# Fitting a nanobody to ribosomal protein bS6

A protein face that mixes greasy and charged side chains poses a double problem: a binder must cover the hydrophobic patches while leaving nearby charges with a partner or with water. The target here, small ribosomal subunit protein bS6 from a Clostridiales bacterium, offers such a face, built from strands and their adjoining loops. Structures and outcomes alike are computed, so every binding effect is a prediction and none is a measurement.

Target sequence: MSTGYIIISAENAVLGFRNERKPNLSKRRYNMNKYELMYIISCDTAEEKREELIKKFSSYVEAKGGVVEGIDKIGMKKLAYPINFKNEGFYVLMNIQLNPAEVDAMAKLMNITEGIVRQLFVRKEA

Starting nanobody: DVQLQESGGGLVQAGGSLRLSCAASGSILAIIYLGWWRQAPGKEREFVARIILSSNIALADSVKGRFTISIDSAENTLALQMNRLKPEDTAVYYCFAWSDGEYWGQGTQVTVSS

Here is the predicted structure of the unmutated complex.
């Protein structure tokens, strides 16, 4: 089944998750989509903790048979337009390959991770 | 809340050009992640182009070299310049913004005749 484009916000609570399974690597390779994952780490999070969070998520992708193609630590941002404090933080952009069946689970993990303000998955290519 | 409104769609012959605009209710320069998606009949919505922090641009492979995404700060709009249009570019084109939430426009129809 083709998984079309998906944009999943931190507020998207699609539940039904059961125990994790280790997927077949060859099956994961055939079913991998390219995603762009942007997330905001709170400005209250110390630099060492930020690096731990980045490592946690990159390792999670690899543990699910995905590939981390790149990590761009955009850095601490405070936009010039009056935006509420929800948009302040340390911005990270990850380019990944991930089985689309794993995207909801990863988004839910990020939703419950202390220090993660918000995230966005963007499917770039099938 | 961000409100988005697309314009500039229409009917064009293959090889032609169109320029789409997306008006935003607040300052477009304050929006972190802006982009264009499209949906052809019977297909899922697919990524076309995006711009992060008014500078970092990415385009889908299928439109590279033909489409250009930009911000017009004077008009407070996100633009998509579409050149050398093909029938497979026929779709409803949606403006997208991500800041404190996900915001979509209502879409504008682009039809490319052969």
């Amino acid at each position: 089944m083709s998984t079309g484009y998906i944009i999943i916000s931190a507020e998207n609570a699609v539940l039904g998750f059961r125990n994790e399974r280790k997927p077949n690597l060859s099956k994961r390779r055939y079913n991998m989509n390219k995603y762009e994952l942007m997330y905001i780490i709170s400005c209250d999070t110390a630099e060492e903790k930020r690096e731990e969070l980045i490592k946690k998520f990159s390792s999670y992708v690899e543990a699910k048979g995905g590939v981390v193609e790149g990590i761009d630590k955009i850095g601490m941002k405070k936009l010039a337009y009056p935006i509420n404090f929800k948009n302040e933080g340390f911005y990270v952009l990850m380019n990944i390959q991930l089985n689309p069946a794993e995207v909801d689970a990863m988004a839910k993990l990020m939703n419950i991770t202390e220090g993660i303000v918000r995230q966005l998955f963007v499917r770039k290519e099938a | 809340d961000v409100q988005l409104q697309e314009s500039g769609g229409g009917l064009v012959q293959a090889g032609g050009s169109l320029r789409l605009s997306c008006a935003a209710s607040g300052s477009i320069l304050a929006i972190i992640y802006l982009g264009w998606w499209r949906q052809a009949p019977g297909k899922e919505r697919e990524f076309v182009a995006r711009i992060i922090l008014s500078s970092n641009i990415a385009l889908a492979d299928s439109v590279k070299g033909r489409f250009t995404i930009s911000i017009d700060s004077a008009e407070n709009t996100l633009a998509l310049q579409m050149n050398r249009l093909k029938p497979e570019d026929t779709a409803v084109y949606y403006c997208f913004a991500w800041s404190d939430g996900e915001y979509w426009g209502q879409g504008t129809q682009v039809t490319v005749s052969s």

Numbering is sequential along each chain, without an antibody scheme. Changes are always in the binder, and each trial is compared with the incumbent, the best design so far.

At the start, binder Y33 (CDR1) hydrogen-bonds to target E36 and lies against M38, L120 and V122. Binder R50 (CDR2) forms a salt bridge with the same glutamate, while W98 (CDR3) covers target M38, I40 and R118 through L120.

## Trial 1: S54→D, S55→A, S99→N

With S54→D, S55→A and S99→N, the binder's predicted hold tightens, and this design becomes the incumbent. Neither CDR2 position touches the target steadily, before or after. In CDR3, N99 keeps the backbone hydrogen bond to target R118, and its longer polar side chain adds one to target N87. That may help, though binder N56 also gains a bond to target D72.

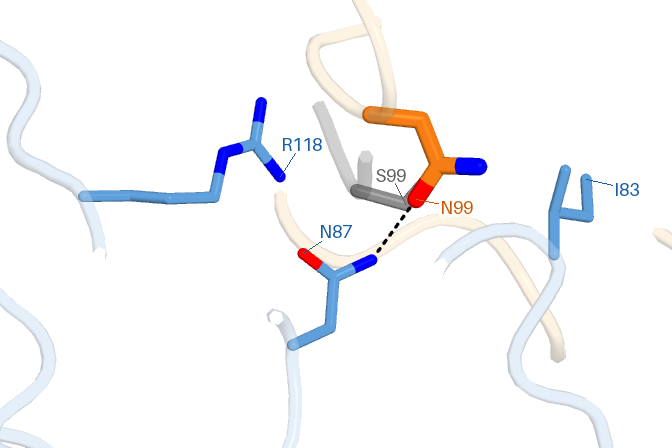
S99→N near target I83, N87 and R118, with the old side chain gray, the new one orange and target residues blue. Only one of the repeated predictions is pictured each time, with dashes for its possible hydrogen bonds; the text goes by what most predictions agree on, which may be fewer bonds.

## Trial 2: N56→F, W98→V, N99→W

N56→F, W98→V and N99→W are expected to weaken binding greatly. F56 trades the hydrogen bond to target D72 for packing on I74 and K77, and W99 trades its bonds for target Y81. The binder shifts, and V98 only grazes target V122. Valine is probably too small to replace the broad tryptophan ring.

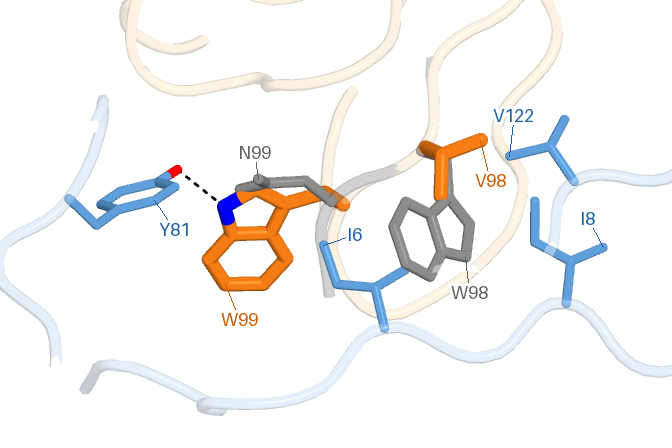
W98→V and N99→W near target I6, I8, Y81 and V122, with the old binder overlaid on the new pose.

## Trial 3: I32→F, G101→L

I32→F with G101→L — predicted call: much worse. In CDR1, F32 keeps target Y91 and exchanges N87 for M38 and I74, while L101 in CDR3 merely brushes target Y81. The binder moves, and its Y33 loses target V122. The added bulk may disturb neighboring contacts.

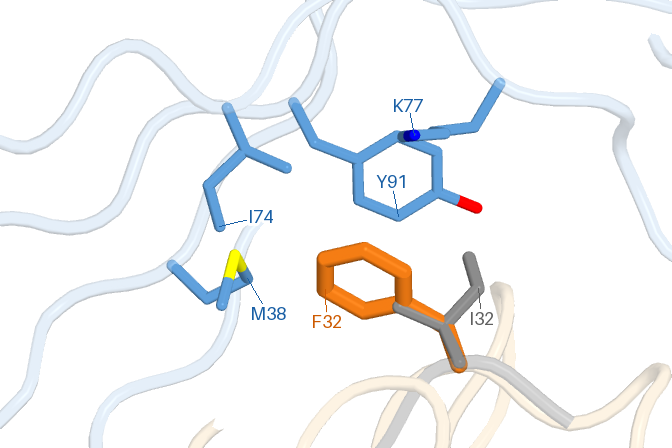
I32→F near target M38, I74, K77 and Y91, with the poses overlaid.

## Trial 4: S27→L, G101→L

For S27→L with G101→L, predicted binding is far lower. Neither leucine finds a steady partner, and in the shifted pose CDR1 positions 27 and 30 both lose target Y81. A hydrophobic side chain offers little unless it has something to pack against.

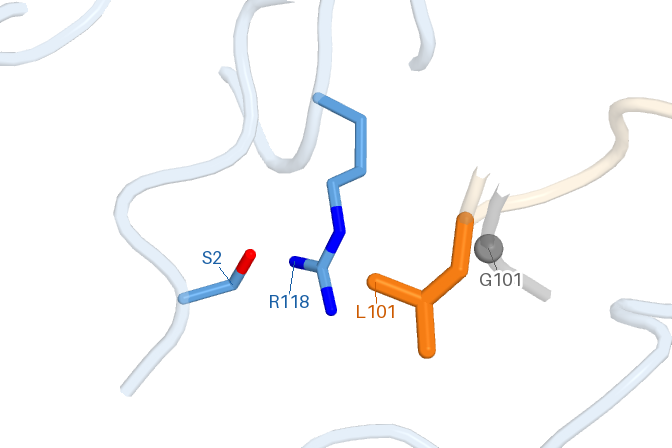
G101→L near target S2 and R118, with the poses overlaid.

## Trial 5: A30→F, A58→N

Put simply, A30→F and A58→N make the modelled binder stick less tightly. F30 keeps target Y81 and adds N84, while N58 in CDR2 turns a faint contact with target K124 into a hydrogen bond. These apparent gains do not explain the outcome.

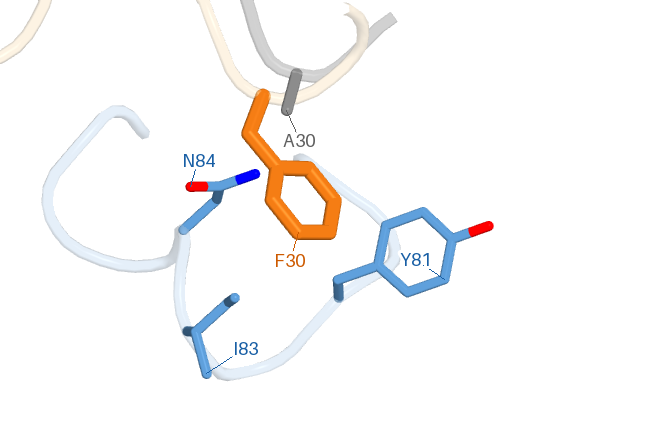
A30→F near target Y81, I83 and N84.

## Trial 6: Y33→V, F96→W

With Y33→V and F96→W, the predicted hold loosens sharply, and no reliable binding arrangement emerges. Valine lacks both the hydroxyl that bonded to target E36 and the ring that covered M38, L120 and V122. That is a plausible cause, although enlarging F96, a CDR3 residue with no steady contact, could contribute.

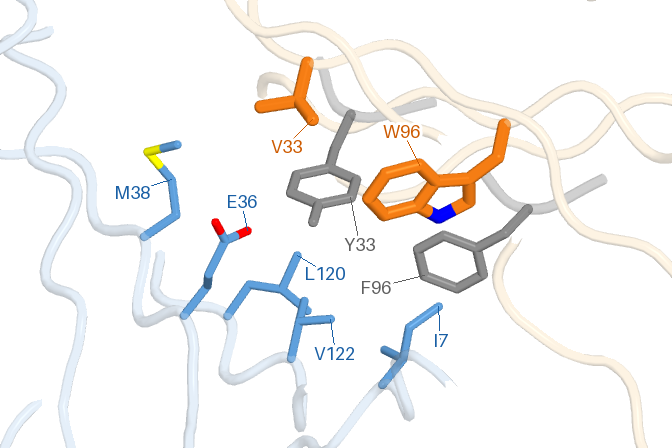
Y33→V and F96→W near target E36, M38, L120 and V122.

## Trial 7: A30→Q, N99→Q

A30→Q and N99→Q are expected to weaken binding severely. The binder shifts, position 30 loses target Y81, and position 99 loses its bonds to target N87 and R118. Glutamine carries the same amide as asparagine on a longer stalk, so reach may matter as much as chemistry.

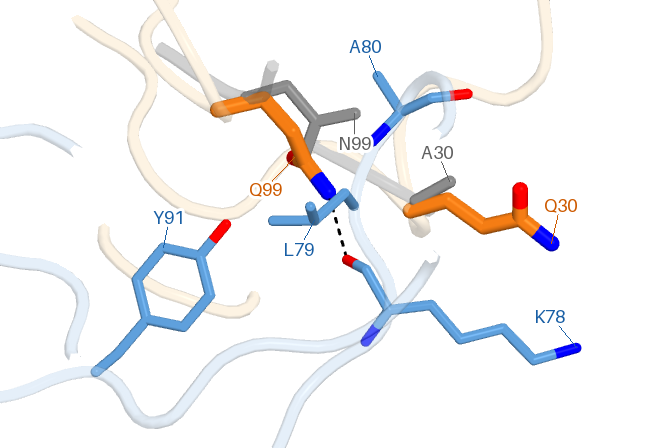
N99→Q and A30→Q near target K78, L79, A80 and Y91, with the poses overlaid.

## Trial 8: R50→Y, L53→I, W98→Q

R50→Y, L53→I and W98→Q — predicted call: much worse, with no trustworthy placement on the target. The changes remove the charge paired with target E36, reshape the CDR2 side chain against target K77 and Y91, and replace the ring over target M38 and L120. Their effects cannot be separated.

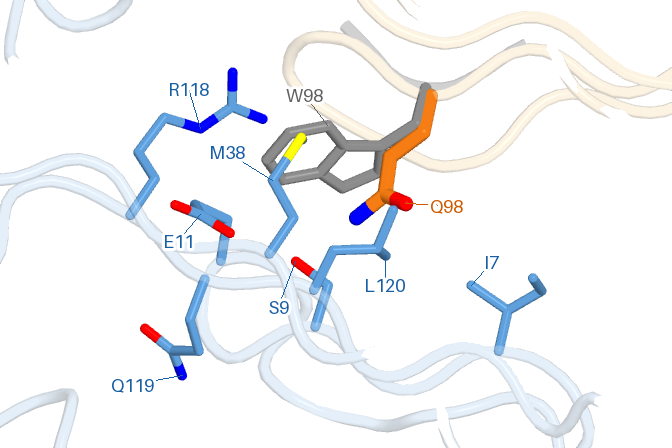
W98→Q on the earlier pose, near target M38, R118, Q119 and L120.

## Trial 9: Y33→W, R50→A, N99→G

For Y33→W, R50→A and N99→G, predicted binding is far lower, and the binder's position is uncertain. Both the hydroxyl and the positive charge that served target E36 are gone, as is the amide that reached target N87. Covering a carboxylate without a suitable partner is likely to be costly.

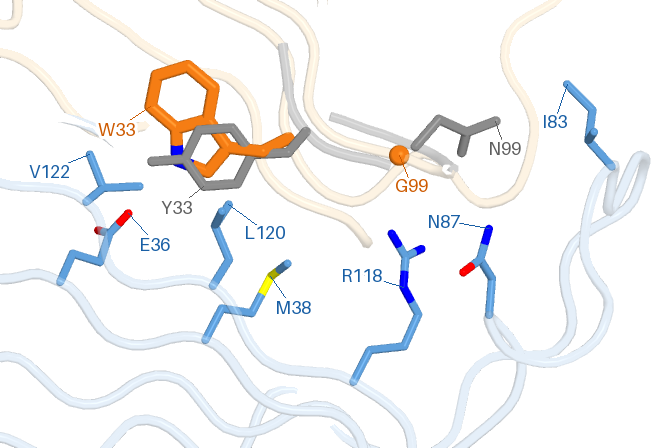
Y33→W and N99→G on the earlier pose, near target E36, M38, N87 and R118.

## Trial 10: A30→S, N56→Q, E102→A

A30→S, N56→Q and E102→A make the modelled binder stick much less tightly. S30 leaves target Y81, and Q56 only skims target D72, where asparagine made a hydrogen bond. A102 in CDR3 reaches target I6, but the shifted binder loses its I32 and N99 contacts with target N87. Lost polar contacts may outweigh the new packing.

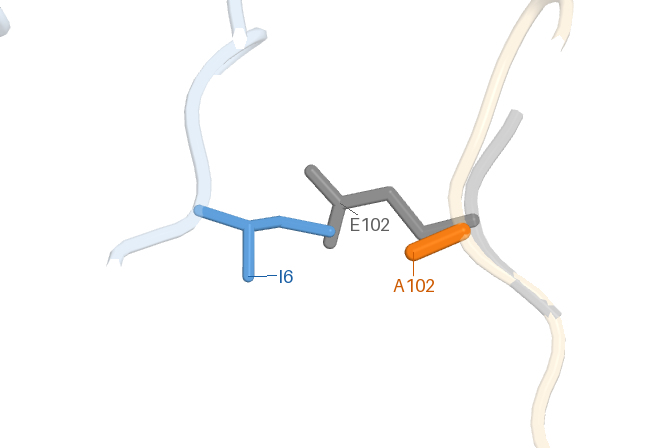
E102→A near target I6, with the poses overlaid.

## Trial 11: I31→L, N99→G, D100→R

With I31→L, N99→G and D100→R, the predicted hold loosens. Position 31 in CDR1 still has no steady partner, and R100 in CDR3 settles against target Y81 as the binder moves. G99 keeps the backbone bond to target R118 but loses N87, suggesting that the asparagine side chain contributes.

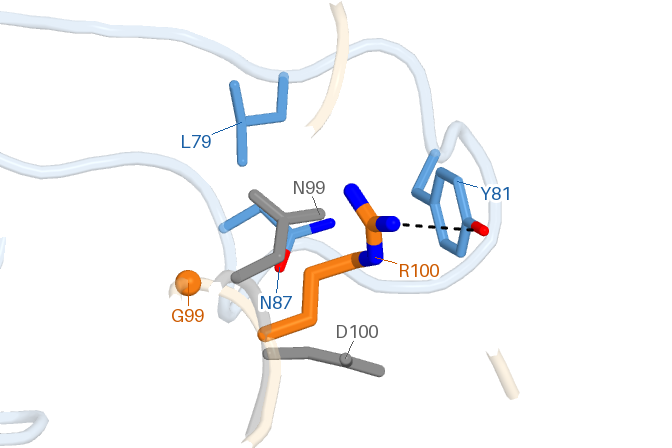
D100→R and N99→G near target L79, Y81 and N87, with the poses overlaid.

## Trial 12: S27→Y, D100→S

S27→Y and D100→S are expected to weaken binding. S100 gains a backbone bond to target R118, but Y27 loses target Y81. The shift also costs the salt bridge between binder framework E44 and target R123. As with leucine, a larger residue at 27 finds no steady contact.

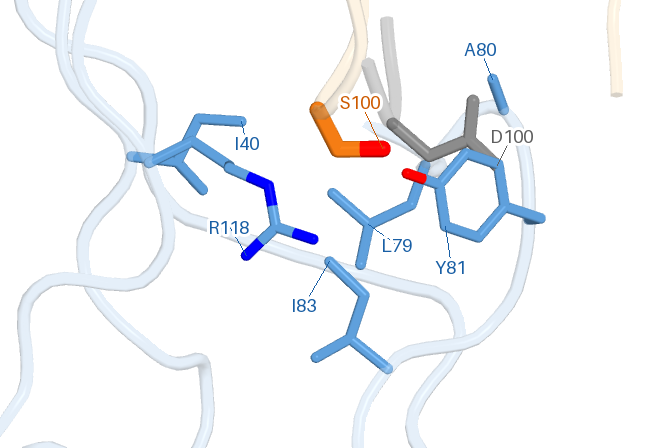
D100→S near target Y81, I83 and R118, with the poses overlaid.

## Trial 13: I32→W, N99→H, E102→D

I32→W, N99→H and E102→D — predicted call: much worse. W32 keeps target Y91 and bonds to the K78 backbone, while D102 makes only glancing contact, as glutamate did. H99 gives up its hydrogen bonds to rest on target A80 and Y81. The binder shifts, perhaps to accommodate the rings.

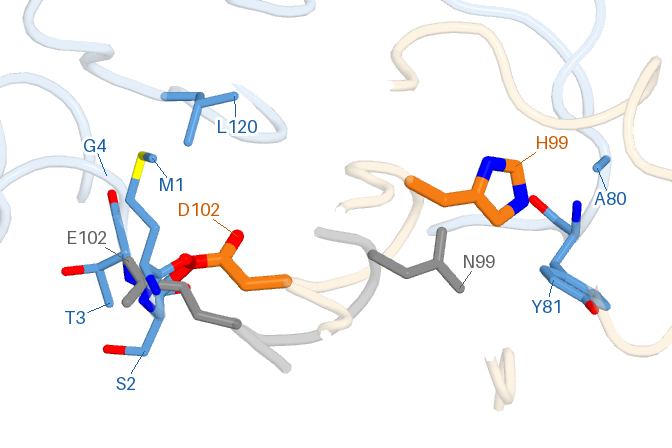
E102→D and N99→H near target A80, Y81 and L120.

## Trial 14: I32→Q, G101→H

For I32→Q with G101→H, predicted binding is lower. Q32 keeps target Y91 and swaps N87 for A80, while H101 has no steady partner. In the altered pose, binder N99 loses its bond to target N87. Position 32 may prefer a compact hydrophobe, though it never changes alone.

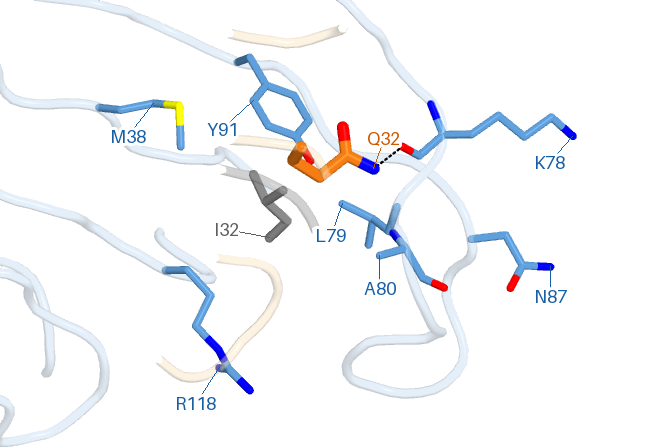
I32→Q near target A80, N87 and Y91.

## Trial 15: I52→V, A58→S

Put simply, I52→V and A58→S make the modelled binder stick more tightly, giving a new incumbent. In CDR2, the smaller V52 keeps target M38 and releases L93. The S58 hydroxyl bonds to target K124, and binder E102 gains a bond to target S9. Since N58 also reached K124 in a weaker design, that bond alone does not guarantee improvement.

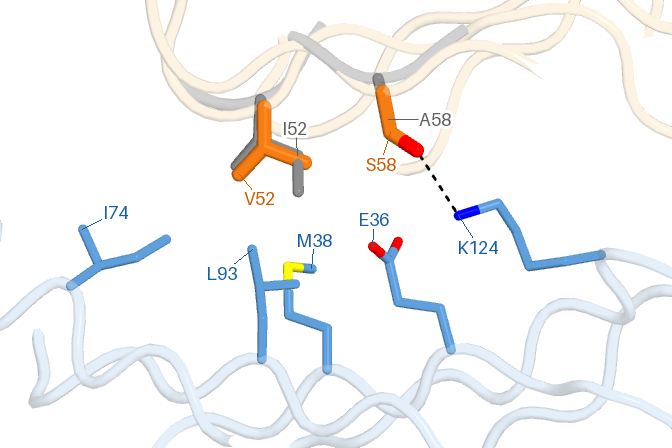
I52→V and A58→S near target M38, L93 and K124.

## Trial 16: I57→R, D100→A

With I57→R and D100→A, the predicted hold loosens greatly. Position 57 in CDR2 stays out of steady contact. A100 leaves target F85 for I83 and makes backbone bonds to target N12 and R118. The binder shifts, however, and its CDR2 loses target D72 and Y91, which may offset those gains.

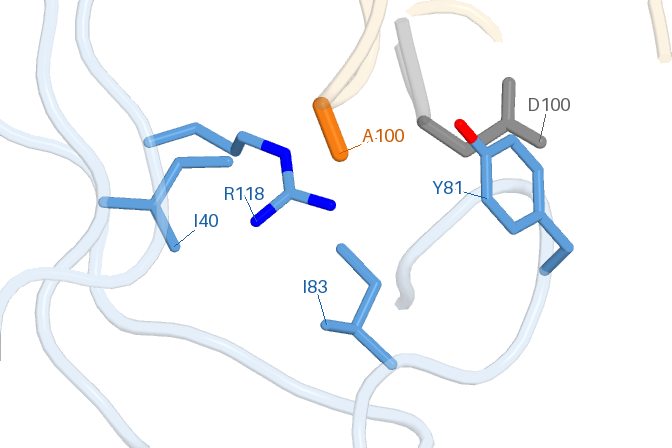
D100→A near target Y81, I83 and R118, with the poses overlaid.

## Trial 17: I31→F, D100→A, G101→A

I31→F, D100→A and G101→A are expected to improve binding, and this design becomes the incumbent. F31 has no steady contact, but A100 packs against target R118 and A101 against target Y81. In the new pose, binder N99 bonds to target Y91 and the K78 backbone. Small side chains may let CDR3 sit closer, yet D100→A also appears in the previous trial, so its effect remains unclear.

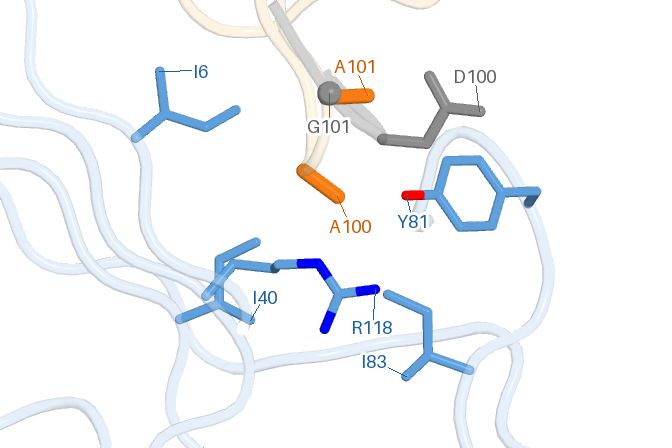
D100→A and G101→A near target I40, Y81 and R118, with the poses overlaid.

## Trial 18: N99→D, A100→S

N99→D with A100→S — predicted call: much worse. S100 stays against target R118, but D99 loses target K78, L79, A80 and Y91, making a backbone bond to N87 instead. The binder moves, and its W98 leaves target I40. Aspartate resembles asparagine in shape, but its charge and inability to donate a side-chain hydrogen bond may suit this spot poorly.

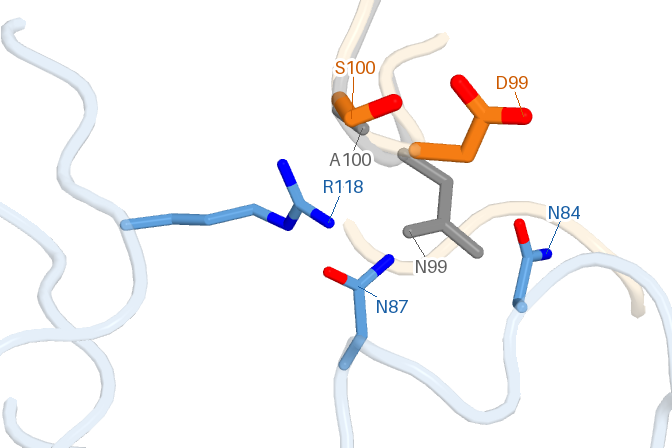
N99→D and A100→S near target N84, N87 and R118, with the poses overlaid.

## What this target wants

The best design comes from trial 17 and carries I31→F, I52→V, S54→D, S55→A, A58→S, S99→N, D100→A and G101→A. Its interface is confidently modelled, and its predicted binding is far better than the starting design's.

Final nanobody: DVQLQESGGGLVQAGGSLRLSCAASGSILAFIYLGWWRQAPGKEREFVARIVLDANISLADSVKGRFTISIDSAENTLALQMNRLKPEDTAVYYCFAWNAAEYWGQGTQVTVSS

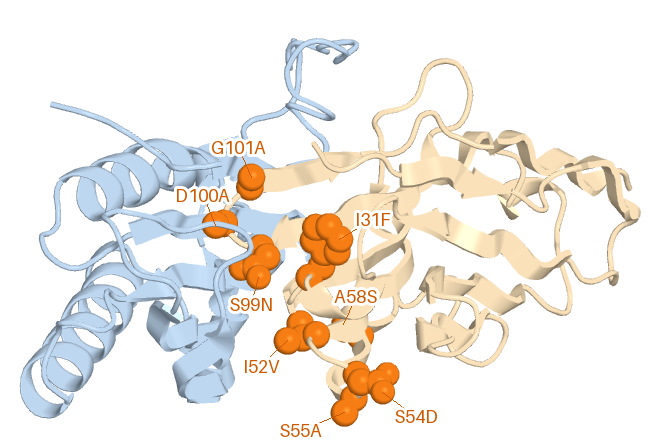
The final complex, with the target pale blue, the binder pale orange and changed side chains as orange spheres.

Because changes come in groups, individual preferences are inferences. The predictions favor keeping binder Y33 and R50 as hydrogen-bond and charge partners for target E36, and the broad ring of W98 over target M38, I40, Y91 and L120. At binder position 99 they favor asparagine, a short, neutral amide able to bond to the target.

Around these anchors, modest side chains fare best: isoleucine at 32 against target K77 and Y91, valine at 52 against M38, serine at 58 toward K124, and alanines at 100 and 101 against R118 and Y81. The predictions discourage bulk at binder positions 27, 30, 32 and 101, replacing the asparagine at 99, and removing the partners of target E36.